# Designing a minibinder against dihydrofolate reductase

Our target is dihydrofolate reductase from Rhodobacterales.

Target sequence: MDQSGAHFTLTVATSRNGLIARATDDAPQTWASPEEQALFFRDVEAADWAIMGRNTHLAADKPTRRRIIFSSRTNGWQRPTQLWRDPTALTPDDLAQQVKHLRPLQNGLILGGTRVHDWFLKHNAIHRVHLTIEPVTFVNGLPVFTDQSGSDPLSIFTDRGFRVLSQTMLNDTGTQYFELAS

Starting binder: DEELDKEILALHIKLHAQHMDMDDMIKSGKAKKHRKKFEKKLKDFLKTLKKYAAKVAEAAAAGDDPEYVDILKEIVERFLKFYIEAVEYLNS

Folding the sequences together gives this model.
């Protein structure tokens, strides 16, 4: 059976010091700008499937959204649109196989959190990054990647070989937006 | 309707498992080697798919979210496409 490889975009908002959340249950909409939220929803609408962790899914449970939820505790279809899987022994191609009956996974959207990002990085499956840097600094929080060095959000990606395609200032309060490619 | 949603999900899970099982048999060549067994699996799959489609029609008639109903209808169509292709594969 011929399959095209899926293309995955990581959409992520960070503080200036490279953190994606203040805690495991921190909702980005409490600190992310309206401009970031508009781009986030654009990316959700364009995607065939979004892939995320349990906490991200539960923070905004949407039955009509096509989601693959990573979890070591729950496995299988919990809605016809929502597949829960432990990714430990899986590859991105395995995900595509398992959801093809509903909608072929050609354009995947990687959402939080850190361990989901780690999984896609491990598989060399992050093809685009939509990075928003909000003009906030967190004292403590969760990193973009478990093994990230330093706190500069752009360097977190460029040190891993991602190239900047574009840079945009989204508002007059200092929200920066970058598109990067692997 | 909570009960209808549960029925739809149970049928979805069964169809998905049947689809994956039959797809594995096709990939391994066992579908043609064990033709009668595979034909029985196809018959069972179509029976389950008819039940699923009927429940999706019930959801549409009950006035469920039209976006959600459209997604369920697409799933029905894709399972039916698999059925047709599997029958054609056996006859090729």
């Amino acid at each position: 059976m011929d399959q095209s490889g899926a293309h995955f975009t990581l959409t992520v908002a960070t503080s200036r010091n490279g953190l994606i959340a203040r805690a495991t249950d921190d909702a980005p909409q409490t600190w992310a700008s309206p401009e970031e939220q508009a781009l986030f929803f654009r990316d959700v609408e364009a995607a065939d499937w979004a892939i995320m962790g349990r906490n991200t899914h539960l923070a905004a449970d949407k039955p009509t959204r096509r989601r693959i939820i990573f979890s070591s505790r729950t496995n299988g279809w919990q809605r016809p649109t929502q597949l829960w899987r432990d990714p430990t022994a899986l590859t991105p191609d395995d995900l595509a196989q398992q959801v093809k009956h509903l909608r072929p996974l050609q354009n995947g959207l990687i959402l939080g959190g850190t361990r989901v990002h780690d999984w896609f990085l491990k598989h060399n499956a992050i093809h685009r990054v939509h990075l928003t840097i909000e003009p906030v600094t967190f004292v403590n929080g969760l990193p973009v990647f478990t093994d990230q060095s330093g706190s500069d959000p752009l360097s977190i990606f460029t040190d891993r070989g991602f190239r900047v395609l574009s840079q945009t200032m989204l508002n007059d309060t200092g929200t920066q937006y970058f598109e990067l490619a692997s | 309707d909570e009960e209808l949603d549960k029925e739809i999900l149970a049928l979805h899970i069964k169809l998905h498992a049947q689809h994956m099982d039959m797809d594995d048999m096709i990939k391994s060549g066992k579908a043609k080697k064990h033709r009668k067994k595979f034909e029985k699996k196809l018959k069972d799959f179509l029976k389950t798919l008819k039940k699923y489609a009927a429940k999706v029609a019930e959801a549409a008639a009950a006035g469920d979210d039209p976006e959600y109903v459209d997604i369920l209808k697409e799933i029905v169509e894709r399972f039916l496409k698999f059925y047709i292709e599997a029958v054609e594969y056996l006859n090729s």

All the structures and outcomes here are predictions from a model, with no experiment behind them.

## Trial 1: I75V

We begin in binder helix 3 with I75V, which is predicted to destabilize the complex. Valine still touches the target's L102, but the binder's E67, Y68 and I71 all lose contact with target T64. Perhaps the shorter side chain lets the helix settle differently. The starting binder remains our working design.

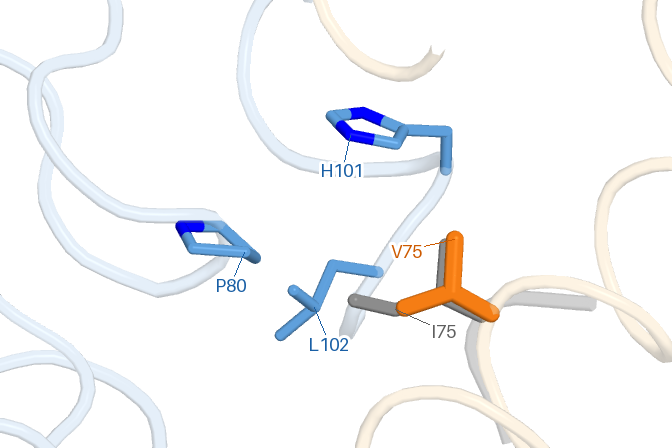
I75V is shown near target P80, H101 and L102, with the old side chain gray, the new one orange and the target's residues blue. Dashes in these pictures mark polar contacts in a single prediction; only those that persist from model to model count as bonds in the text.

## Trial 2: R78A

A turn along the helix, R78A is also predicted to destabilize the complex. Arginine hydrogen-bonds to the target's backbone at K100 and H101 and lies against H101, L102 and P104. Alanine only grazes H101, and a new contact between binder I75 and target P80 apparently cannot compensate. We leave the change behind.

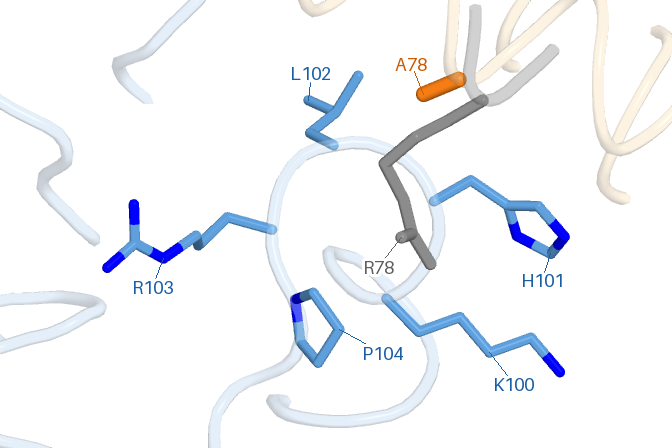
R78A is shown beside the target stretch from K100 to P104.

## Trial 3: H12F

Now to helix 1, where H12F is predicted to stabilize the complex. Phenylalanine gives up histidine's hydrogen bond to target H101 but stays against W77 and P80, whose rings plausibly prefer a nonpolar neighbor. Meanwhile, binder Y68 reaches target P63, and binder R78 trades a backbone hydrogen bond at target K100 for one at L102. H12F enters the working design.

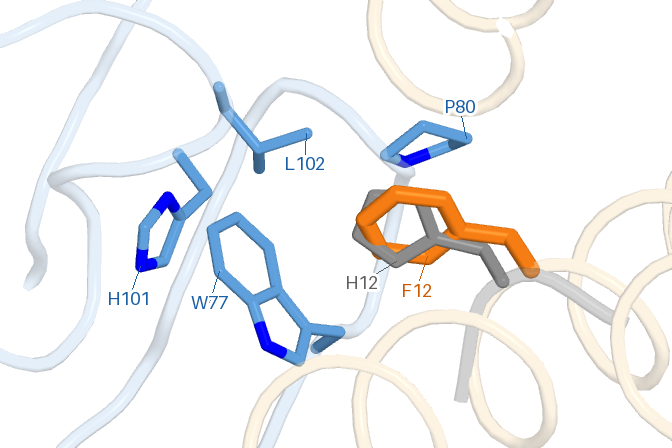
H12F appears among target W77, P80, H101 and L102.

## Trial 4: H19V and I71V

Here H19V in helix 1 comes with I71V in helix 3, and together they are predicted to stabilize the complex. V19 rests against target H101, which histidine only brushed, while V71 eases away from target T64. The binder's H16 and F79 gain contact with target L102, and its I75 with target P80. The helices may fit more snugly, though we cannot credit either change alone. We carry both forward.

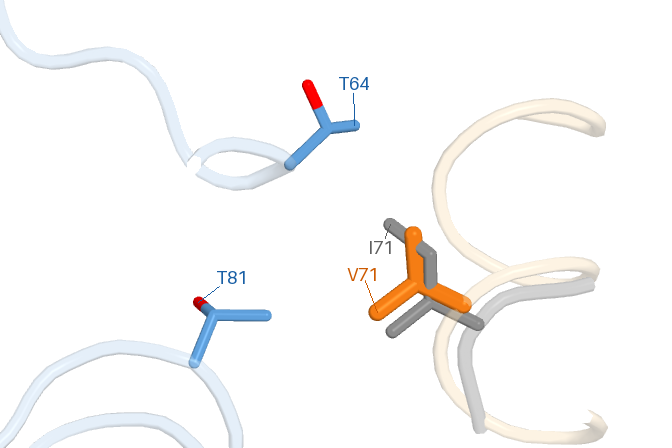
I71V is drawn with target T64 and T81.

## Trial 5: F12I

Back in helix 1, F12I leaves predicted stability about the same. Phenylalanine touches target W77, P80 and L102, whereas isoleucine keeps only P80. Hydrogen bonds to target Q98 and H101 disappear, and one forms between binder E67 and target T64. An aromatic ring seems dispensable here, but with nothing gained we keep F12.

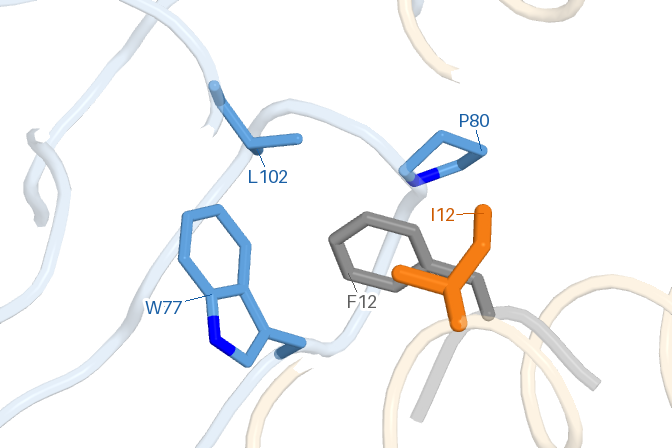
F12I is seen against target W77, P80 and L102.

## Trial 6: E67D

Shortening an acidic side chain in helix 3, E67D, is predicted neither to stabilize nor to destabilize the complex. Glutamate leans on target T64, which aspartate hardly reaches, and binder L9 loses target P80. These contacts seem to matter little in this setting, and the working design stands.

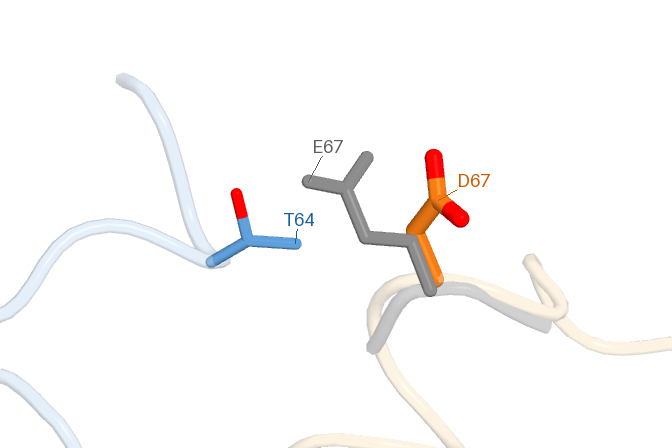
E67D is shown next to target T64.

## Trial 7: F82H

Farther along helix 3, F82H makes no appreciable difference to predicted stability. Histidine preserves the contact with target H101 and hydrogen-bonds to its backbone, as binder R78 now does too. However, binder H16 and F79 let go of target L102, so gains and losses may cancel. We stay with F82.

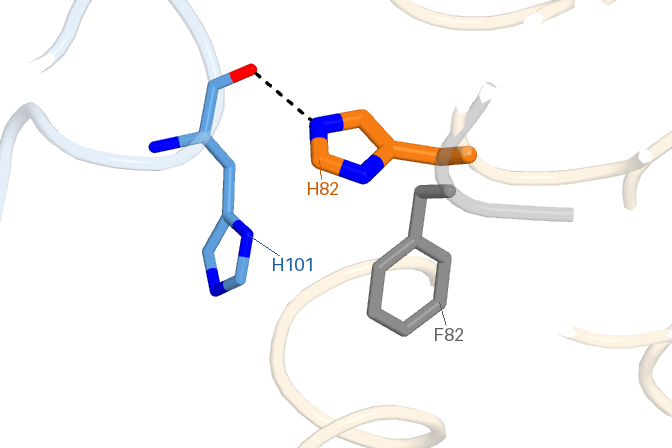
F82H appears alongside target H101.

## Trial 8: D65H

In the binder loop before helix 3, D65H is predicted to leave stability essentially unchanged. Aspartate only skims target T64, and histidine finds no lasting partner, as we might expect at the edge of an interface. Binder E67 also slips off T64 at no evident cost. We set the change aside.

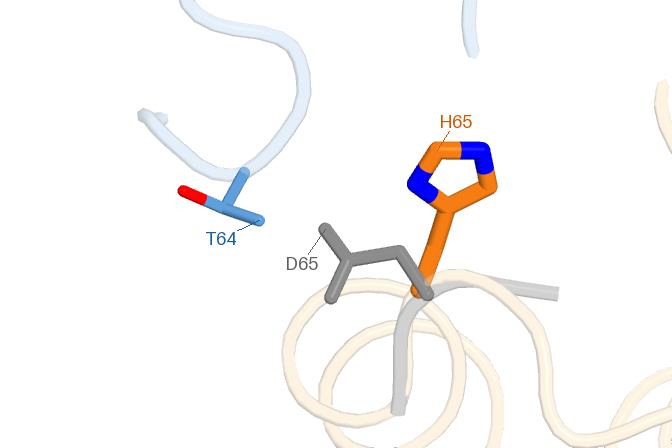
D65H is drawn with target T64.

## Trial 9: Q18M and R78N

Next we pair Q18M in helix 1 with R78N in helix 3, a combination predicted to destabilize the complex. Neither residue at position 18 engages the target steadily, and asparagine keeps arginine's contact and backbone hydrogen bond with target L102. The losses lie elsewhere: binder H16 parts from L102, and binder D23 from target H101, hydrogen bond included. We cannot tell which change is responsible, and we keep neither.

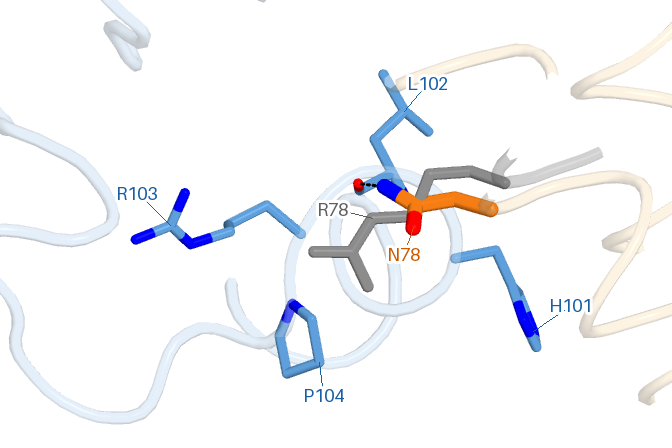
R78N is shown by target H101, L102, R103 and P104.

## Trial 10: F82E

With F82E in helix 3, predicted stability stays about level. Glutamate remains against target H101 and adds a hydrogen bond to it. Binder M20 and R78 also gain contact with H101, but binder D23 loses its hydrogen bond there. Position 82 thus seems to tolerate quite different chemistries. The working design retains phenylalanine.

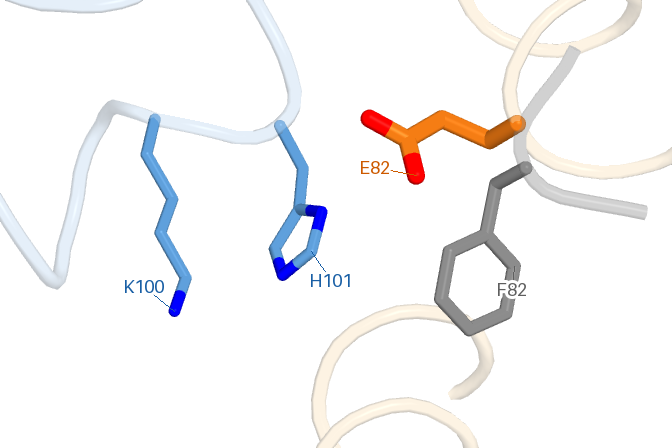
F82E is seen with target K100 and H101.

## Trial 11: R78A

We return to R78A in helix 3, and this time it is predicted to stabilize the complex. Alanine loses the backbone hydrogen bond to target L102 but still touches that residue, while binder I75 no longer does. A salt bridge also appears between binder E74 and target R66.

Why the reversal from trial 2? There, arginine holds a broader stretch of the target. Here it has less to give up, and the new charge pair may more than repay the loss. R78A joins the working design.

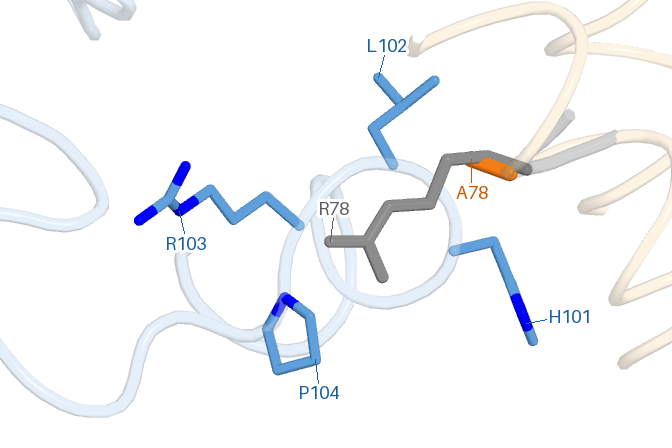
R78A is drawn beside target residues H101 through P104.

## Trial 12: I13L and D65S

Taken together, I13L in helix 1 and D65S in the loop are predicted to destabilize the complex. Leucine makes fuller contact with target W77 than isoleucine does, while serine loses aspartate's faint touch on target T64. But binder L9 comes away from W77, and binder H16 loses both its hydrogen bond to W77 and its contact with target L102. Leucine may displace its neighbors, although this trial cannot separate the changes. Both are dropped.

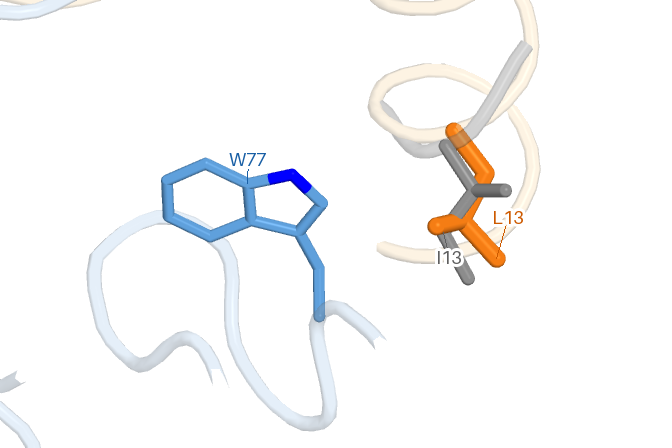
I13L appears next to target W77.

## Trial 13: F12W

Enlarging the ring in helix 1 with F12W is predicted to destabilize the complex severely. Tryptophan meets the same target residues as phenylalanine: W77, P80 and L102. Yet binder H16 and A78 lose L102, and the salt bridge from binder E74 to target R66 breaks. The likely reading is that the extra bulk pushes the surrounding interface out of place. We keep F12.

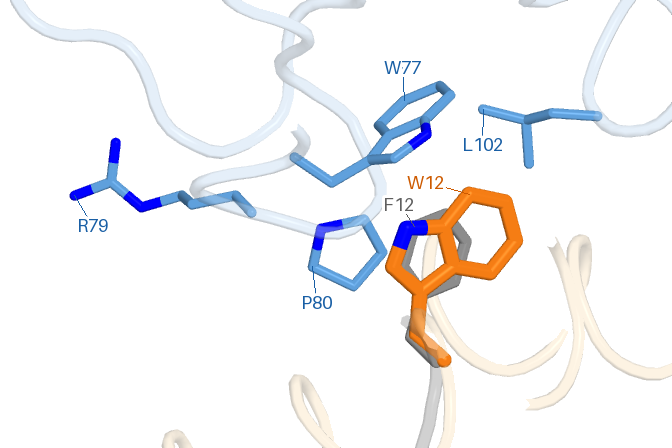
F12W is shown among target W77, R79, P80 and L102.

## Trial 14: K37E and E58K

The charge reversals K37E and E58K, both in helix 2, have no clear effect on predicted stability. Neither position makes lasting contact with the target before or after, which probably explains the indifference. The working design takes neither change.

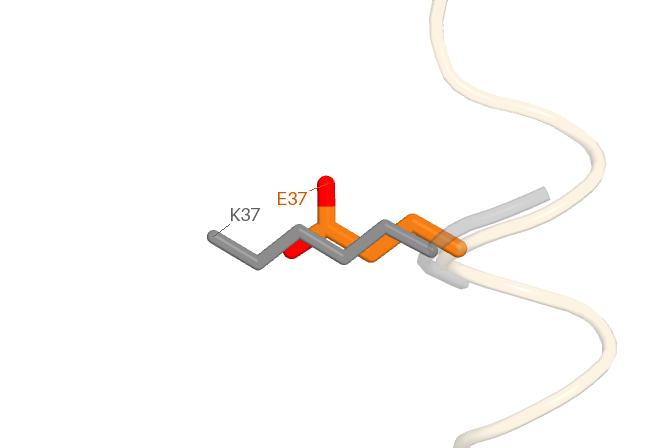
K37E is shown with no target residue near enough to draw.

## Trial 15: I75R

In helix 3, I75R is predicted to destabilize the complex by a large margin. Isoleucine sits against target P80; arginine instead hydrogen-bonds to that backbone and touches target L102. The bridge between binder E74 and target R66 is lost. A positive charge may be costly on this nonpolar patch, and might also compete for E74. Isoleucine stays.

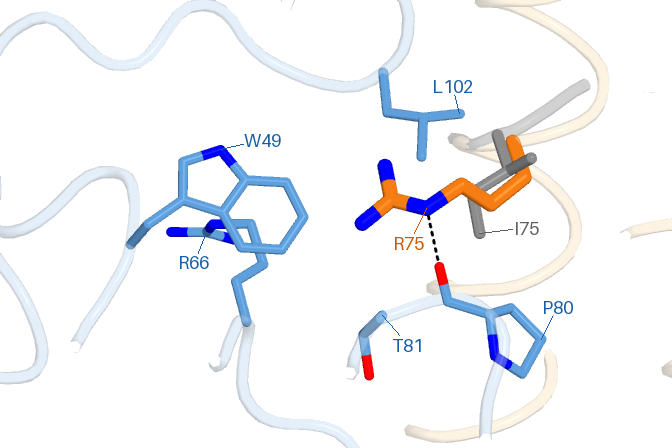
I75R is drawn with target W49, R66, P80, T81 and L102.

## Trial 16: E67D

We revisit E67D in helix 3, which is now predicted to destabilize the complex. Unlike in trial 6, glutamate has a hydrogen bond to target T64 to lose, and aspartate scarcely reaches that residue. Binder L9, H16 and V71 also lose target W77, L102 and T81, respectively. These wider losses may explain why length now matters, and we keep E67.

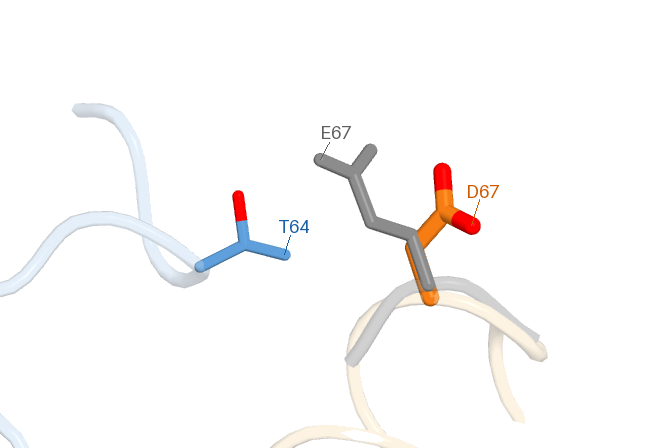
E67D is seen beside target T64.

## What this target wants from a binder

The best design is the one from trial 11, carrying H12F, H19V, I71V and R78A. Its complex is predicted to be far more stable than the starting one, and its interface is modelled with confidence.

Final binder: DEELDKEILALFIKLHAQVMDMDDMIKSGKAKKHRKKFEKKLKDFLKTLKKYAAKVAEAAAAGDDPEYVDVLKEIVEAFLKFYIEAVEYLNS

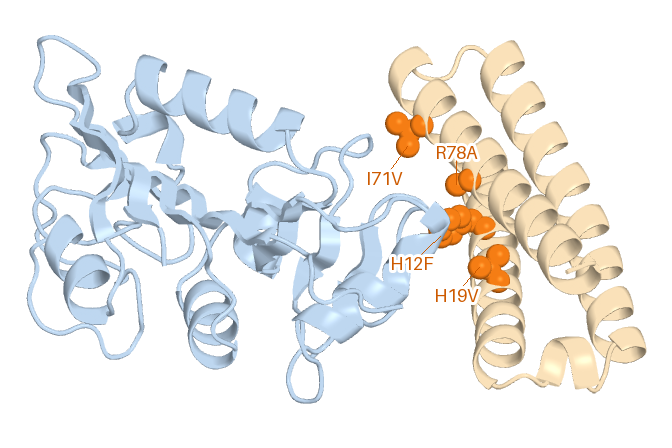
The whole final complex is shown with the target pale blue, the binder pale orange and the side chains that differ from the start as orange spheres.

So what do the predictions favor? At the center, they favor nonpolar side chains of the right size against target W77, P80 and L102. Binder position 12 does well with phenylalanine or isoleucine, and position 75 prefers isoleucine to valine or arginine. The binder's L9, L72 and F79 complete that surface, and valines at 19 and 71 help when introduced as a pair.

Around this center, the favored design makes polar links: binder H16 to target W77 and Q98, binder D23 to target K100 and H101, binder E67 to target T64, and binder E74 to target R66. Binder position 82 accepts phenylalanine, histidine or glutamate about equally.

The predictions argue most strongly against tryptophan's bulk at 12 and arginine at 75, and they disfavor shortening E67 once it hydrogen-bonds to the target. Alanine at 78 is favored only in the later design, a reminder that a change can deserve another look after its surroundings have shifted.